Biochemist: The target is a bacterial kinase, with this sequence: MEAVILVGIQATGKSTFYHHQFGRTHVRINLDMLKTRHREQQFLDTCLVTRQRFVVDNTNPTPAERQRYIQPAQQQGFSITGYYFESKLAAALIRNCDRTPDQRIPDKGIRGTASRLILPTYDEGFDQLFSVRLLPHQQFSVEDWQL

The starting design is a 93-residue minibinder: QEPLSRRQRRRLEAVRPRLERRLRRALRRAYGARSARIVDARSFSPGTLHVFVQTDDGRIFLFLLFLDTNEVAGILNIDNDGEPVNAIFNLDQ

Predicted structure:
Amino acid sequence: MEAVILVGIQATGKSTFYHHQFGRTHVRINLDMLKTRHREQQFLDTCLVTRQRFVVDNTNPTPAERQRYIQPAQQQGFSITGYYFESKLAAALIRNCDRTPDQRIPDKGIRGTASRLILPTYDEGFDQLFSVRLLPHQQFSVEDWQL
Amino acid sequence: QEPLSRRQRRRLEAVRPRLERRLRRALRRAYGARSARIVDARSFSPGTLHVFVQTDDGRIFLFLLFLDTNEVAGILNIDNDGEPVNAIFNLDQ
Repeated sequence: MEAVILVGIQATGKSTFYHHQFGRTHVRINLDMLKTRHREQQFLDTCLVTRQRFVVDNTNPTPAERQRYIQPAQQQGFSITGYYFESKLAAALIRNCDRTPDQRIPDKGIRGTASRLILPTYDEGFDQLFSVRLLPHQQFSVEDWQL
Repeated sequence: QEPLSRRQRRRLEAVRPRLERRLRRALRRAYGARSARIVDARSFSPGTLHVFVQTDDGRIFLFLLFLDTNEVAGILNIDNDGEPVNAIFNLDQ
């Protein structure tokens, strides 16, 4: 069973990537949709107990935030895959401006996430790590992790 | 997963007609299901139920019902071969 952790600031293509690559095979765990950490925890625990493949589609900027998912998934024998989305602040702010009003967030939120972002490392418990860049026309470049 | 407590059973029965209508709608939209019914419900925690729903093609889906808010979220449970249902809705809305 696979647990996939997406990492990156807002407006970097995480949700589009989820739908393209995992939408037919993996349950989506997304805090914005679930609204509270309590419901997110219940949803995560359900995925683990029922052996569902899942993707955590959140910003996950710090190792502590990623461990919320990595630790319990490893304890249940899940493989852990990470995708880091290139997080260029200026580009993300421009993309956020072009979002629909219901998806747009205050620039302060993006800046705050960017200031907290710590690149993932294998020491966190990832079995695989990848880098993702968003390309024109909703395409993605995916490469093996270089750090 | 545990059997429902008496309190949980009363809460489920109070919302069952609305819950089934909304689950039928969600599964028709996602899978073109012609019918759907709740076939089991289990306690996951005091405030969260696992609700098992069977569609006309025999496929069984798992939904979470959050009792404090009447919110429902769906995932696929049965054979891991089908697409997950990413539905979230509130019974009061």

Where do they meet?

Structural biologist: The binder lays its sheet against a target helix bearing Arg39, Gln42, Phe43 and Thr46, while a binder loop reaches the target's Arg24 to Arg28 stretch. However plausible they sound, all the structures and binding effects here are computed, not measured.

Biochemist: What does Asp81Pro do in the first round?

Structural biologist: Binder Asp81 sits in a loop with no stable partner on the target. The mutation is expected to hurt, so the starting design remains the current lead. The variant cannot be placed reliably; perhaps the loop, in this sequence context, cannot accommodate proline's restricted backbone.

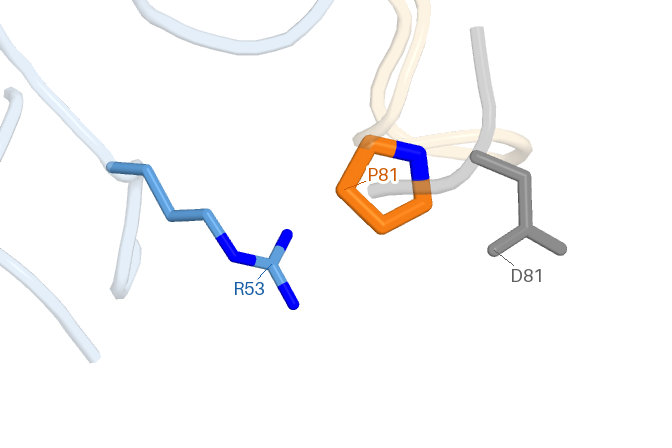
Asp81Pro overlaid on the earlier design's pose near target Arg53, with the old side chain gray, the new one orange and the target blue. Each close-up shows one of several predicted models, with close polar atoms joined by dashes; the text goes by what most predictions agree on, which may be fewer bonds.

Biochemist: And Leu64Pro?

Structural biologist: Leu64, in the binder's third strand, rests against target Gln42, Phe43 and Thr46. This variant is a poorer predicted binder, with no dependable binding geometry. Proline lacks a backbone NH and probably disturbs the strand as well as removing leucine's packing.

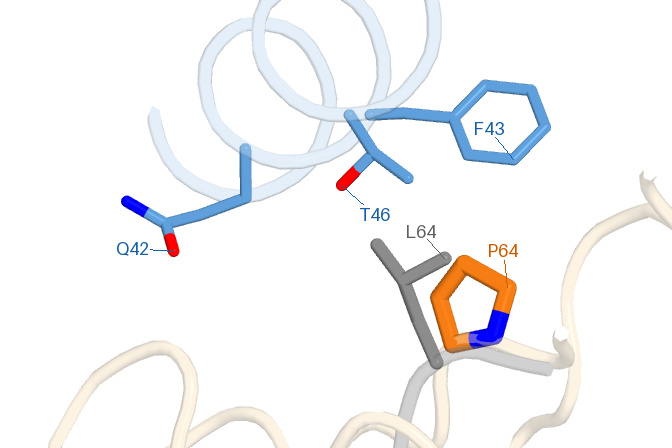
Leu64Pro with target Gln42, Phe43 and Thr46.

Biochemist: What about Leu76Gly?

Structural biologist: Leu76, in the fourth strand, only grazes target Gln52. Glycine is superior by the score, and this becomes the current lead. It makes no lasting contact itself, but binder Asp81 gains a salt bridge to target Arg53. Meanwhile binder Leu64 and Glu83 lose packing against target Gln42 and Arg24, respectively, and binder Glu71 loses its salt bridge to target Arg39. Less bulk or more backbone freedom may let the following loop settle differently.

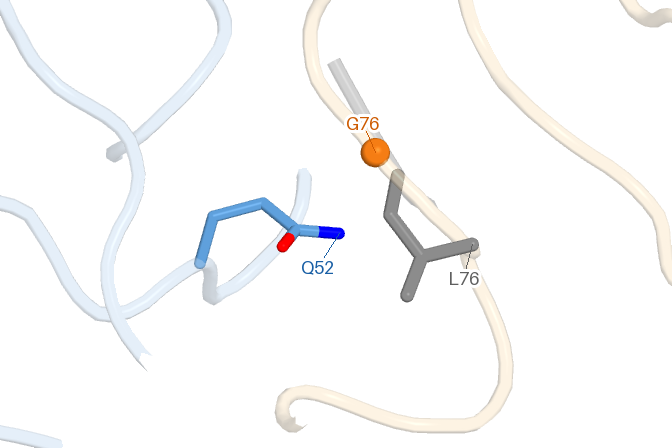
Leu76Gly beside target Gln52.

Biochemist: How does Asp81Pro fare with Gly76 in place?

Structural biologist: Asp81 now lies against target Arg53 and pairs with its charge. The proline variant is a far better predicted binder, making Leu76Gly/Asp81Pro the current lead. Pro81 packs against target Met1. Only position 76 separates this from the first round, so glycine plausibly permits a loop shape that proline then holds.

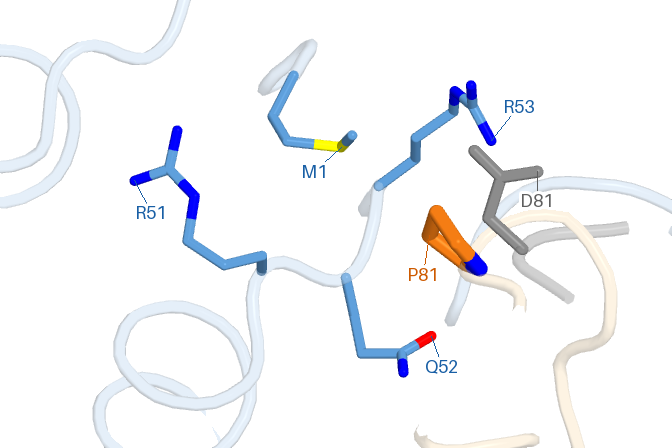
Asp81Pro with target Met1, Arg51, Gln52 and Arg53.

Biochemist: What happens next door, with Gly82Leu?

Structural biologist: This loop glycine brushes target Arg24, Thr25 and Arg53. Leucine is expected to hurt greatly. It packs against Thr25 and Arg53, but the backbone hydrogen bond to target Gln52 passes from binder Asn77 to Pro81, suggesting that the added bulk displaces the loop.

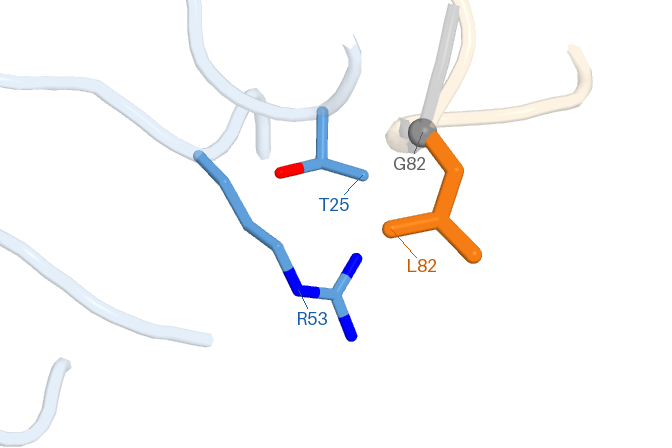
Gly82Leu with target Thr25 and Arg53.

Biochemist: Back on the sheet, what about Leu62Tyr?

Structural biologist: Leu62, in the third strand, lightly contacts target Thr46 and Thr50. By the model, the variant is much less likely to bind. No reliable placement emerges, so crowding of the helix by the larger ring is only a guess.

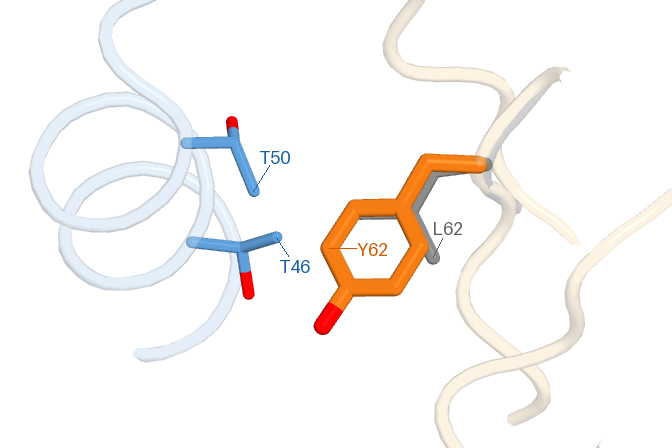
Leu62Tyr near target Thr46 and Thr50.

Biochemist: And His50Leu?

Structural biologist: The binder's His50, in the second strand, both packs against and hydrogen-bonds to target Thr46. Leucine is far inferior by the score. It scarcely reaches Thr46, and binder Leu64 loses that contact too, although Pro81 gains one with target Arg53. The threonine hydroxyl probably needs a polar partner, which leucine cannot supply.

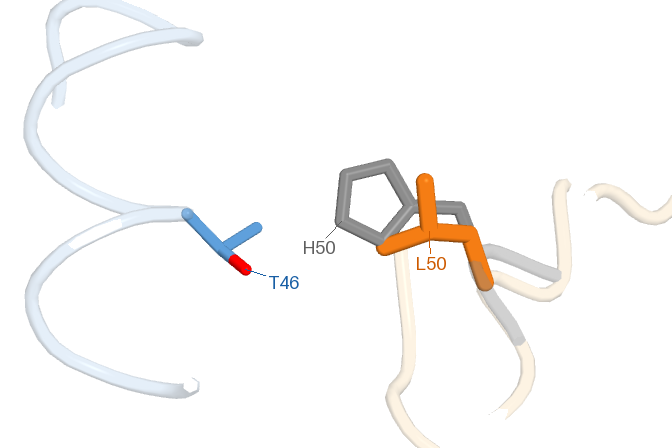
His50Leu beside target Thr46.

Biochemist: What does Pro81Trp do?

Structural biologist: Pro81 leans on target Met1. Replacing it gives a poorer predicted binder. Tryptophan also reaches Met1, so the difference may lie in proline's control of the backbone.

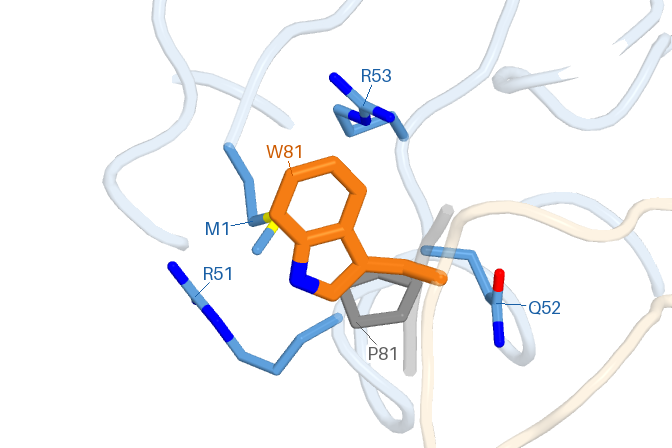
Pro81Trp with target Met1, Arg51, Gln52 and Arg53.

Biochemist: And Pro84Ala, farther along that loop?

Structural biologist: Pro84 lies across target Arg24, Thr25, His26 and Val27. The mutation is expected to hurt badly. Alanine keeps the latter three contacts and trades packing on Arg24 for a hydrogen bond between backbones, while binder Ile75 picks up Val27. Those gains apparently cannot replace the ring's surface and rigidity.

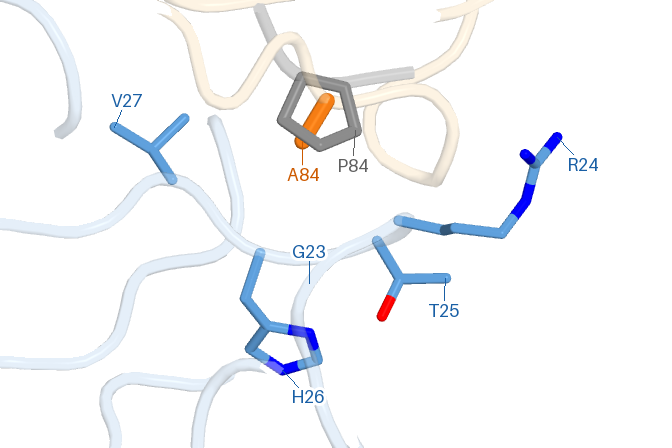
Pro84Ala with target Gly23, Arg24, Thr25, His26 and Val27.

Biochemist: How about Ile75Leu?

Structural biologist: Ile75, in the fourth strand, meets target Phe43, Thr46 and Gln52. Its isomer makes a much poorer predicted binder. Leucine keeps those partners and adds target Val27 and Cys47, and binder Leu64 regains target Gln42, so the contacts do not explain the result. Isoleucine's beta branching, which suits strands, may matter.

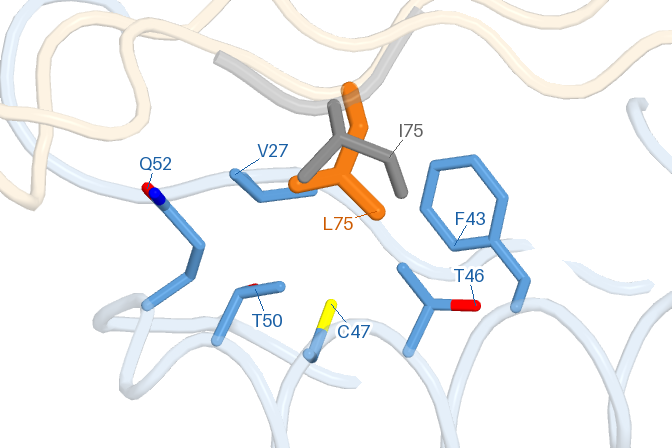
Ile75Leu with target Val27, Phe43, Thr46, Cys47, Thr50 and Gln52.

Biochemist: What comes of Phe44Leu?

Structural biologist: The binder's Phe44, in the first strand, sits against target Gln42 and Asp45. This mutation is expected to help, and it joins the current lead. Leucine retains only Gln42. A smaller side chain may fit this polar patch more easily, sparing the charged Asp45 a hydrophobic neighbor.

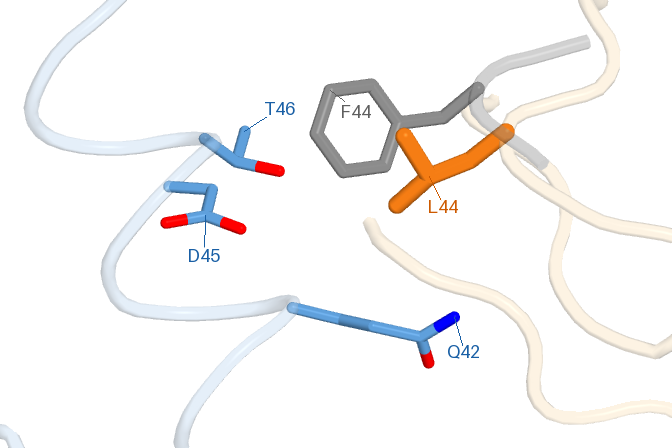
Phe44Leu with target Gln42, Asp45 and Thr46.

Biochemist: On that background, what about Pro81Thr?

Structural biologist: Pro81 still contacts target Met1. With threonine, the design is far less likely to bind, by the model. Thr81 leaves Met1, packs against target Gln52 and hydrogen-bonds to the backbone of target Arg53. As with aspartate, a polar interaction seems worth less here than proline's constraint.

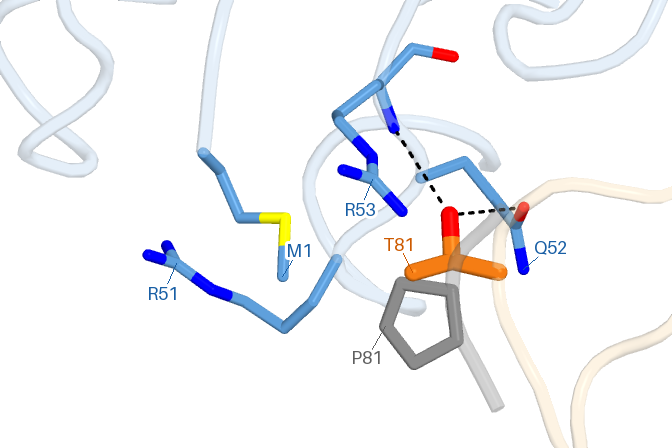
Pro81Thr with target Met1, Arg51, Gln52 and Arg53.

Biochemist: And Gly82Asp?

Structural biologist: Gly82 just skims target Arg24, Thr25 and Arg53. By the score, aspartate is greatly inferior. It forms a salt bridge with Arg53, yet the hydrogen bond to target Gln52 again moves from binder Asn77 to Pro81. Such different side chains causing the same shift suggests that the loop needs glycine's size or backbone angles.

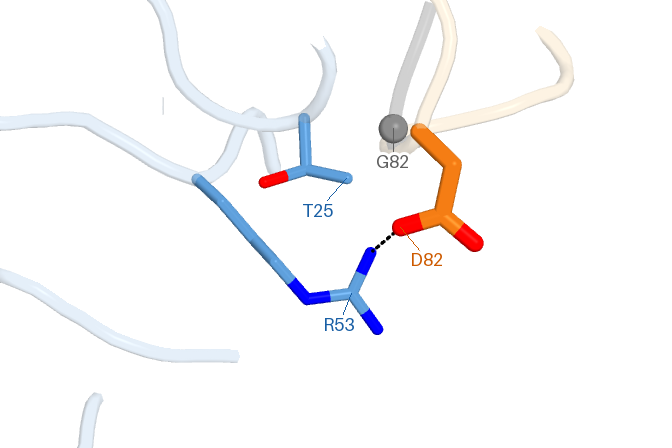
Gly82Asp with target Thr25 and Arg53.

Biochemist: What does Ile78Ser change?

Structural biologist: Ile78, in the same loop, makes glancing contact with target Thr50 and Gln52. The variant is a far poorer predicted binder. Serine keeps just a faint touch on Gln52. That small difference hardly explains the result; isoleucine may support the loop itself.

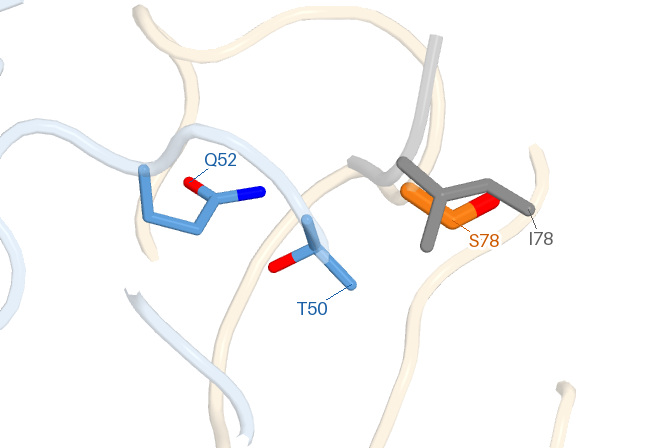
Ile78Ser near target Thr50 and Gln52.

Biochemist: And its neighbor, with Asn77Leu?

Structural biologist: Asn77 ends the fourth strand, its backbone hydrogen-bonded to target Gln52. Leucine is expected to hurt severely. That bond survives, but Pro81 moves from target Met1 to Gln52, and Pro84 loses target Thr25. Binder Phe66 and Glu71 gain packing against target Gln42 and Arg39, respectively. The asparagine side chain may help position the loop carrying both prolines.

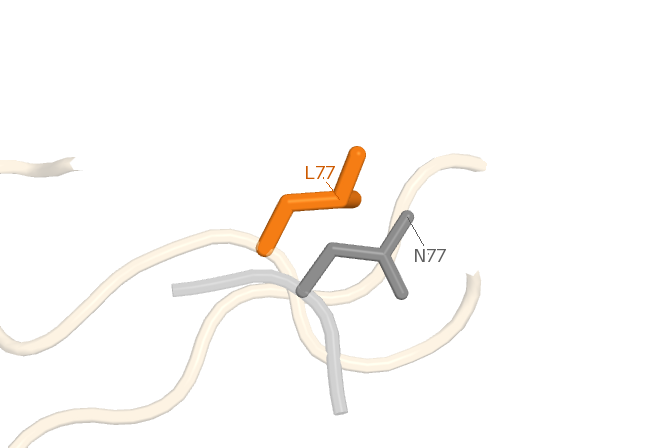
Asn77Leu, with no target residue near enough to be drawn.

Biochemist: What about Leu64Gly?

Structural biologist: In the current lead, Leu64 covers target Phe43 and Thr46. The model makes the variant much less likely to bind and finds no trustworthy arrangement for the complex. Together with the proline result, this suggests that leucine provides both hydrophobic packing and a stable strand.

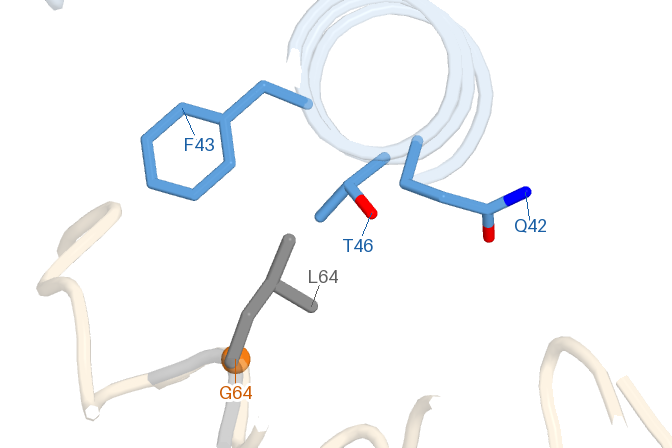
Leu64Gly with target Gln42, Phe43 and Thr46.

Biochemist: Which design comes out best overall?

Structural biologist: Phe44Leu/Leu76Gly/Asp81Pro, a far better predicted binder than the start. Its sequence is: QEPLSRRQRRRLEAVRPRLERRLRRALRRAYGARSARIVDARSLSPGTLHVFVQTDDGRIFLFLLFLDTNEVAGIGNIDNPGEPVNAIFNLDQ

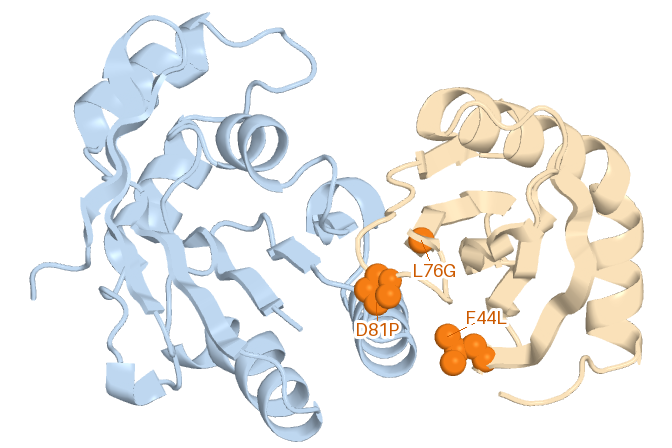
The final complex, with the target pale blue, the binder pale orange and side chains that differ from the start as orange spheres.

Biochemist: So what does this target want from a binder?

Structural biologist: The predictions favor a sheet with aliphatic Leu62, Leu64 and Ile75 over the target's Phe43 and Thr46 patch, and a polar His50 bonded to Thr46. Beside target Gln42, which hydrogen-bonds to binder Ser45 and Thr48, they prefer leucine to phenylalanine at binder position 44. Binder Asn86 bonds to target Tyr18 and Arg28, and binder Ile88 covers target Met33 and Leu34, though no round tests either.

Around the loop, they favor shape: Gly76 together with Pro81, plus polar Asn77, hydrophobic Ile78, tiny Gly82 and rigid Pro84. They disfavor strand breakers at binder position 64, tyrosine at 62, side chains at 82, and giving up those prolines for hydrogen bonds. Extra contacts alone do not make a better predicted binder.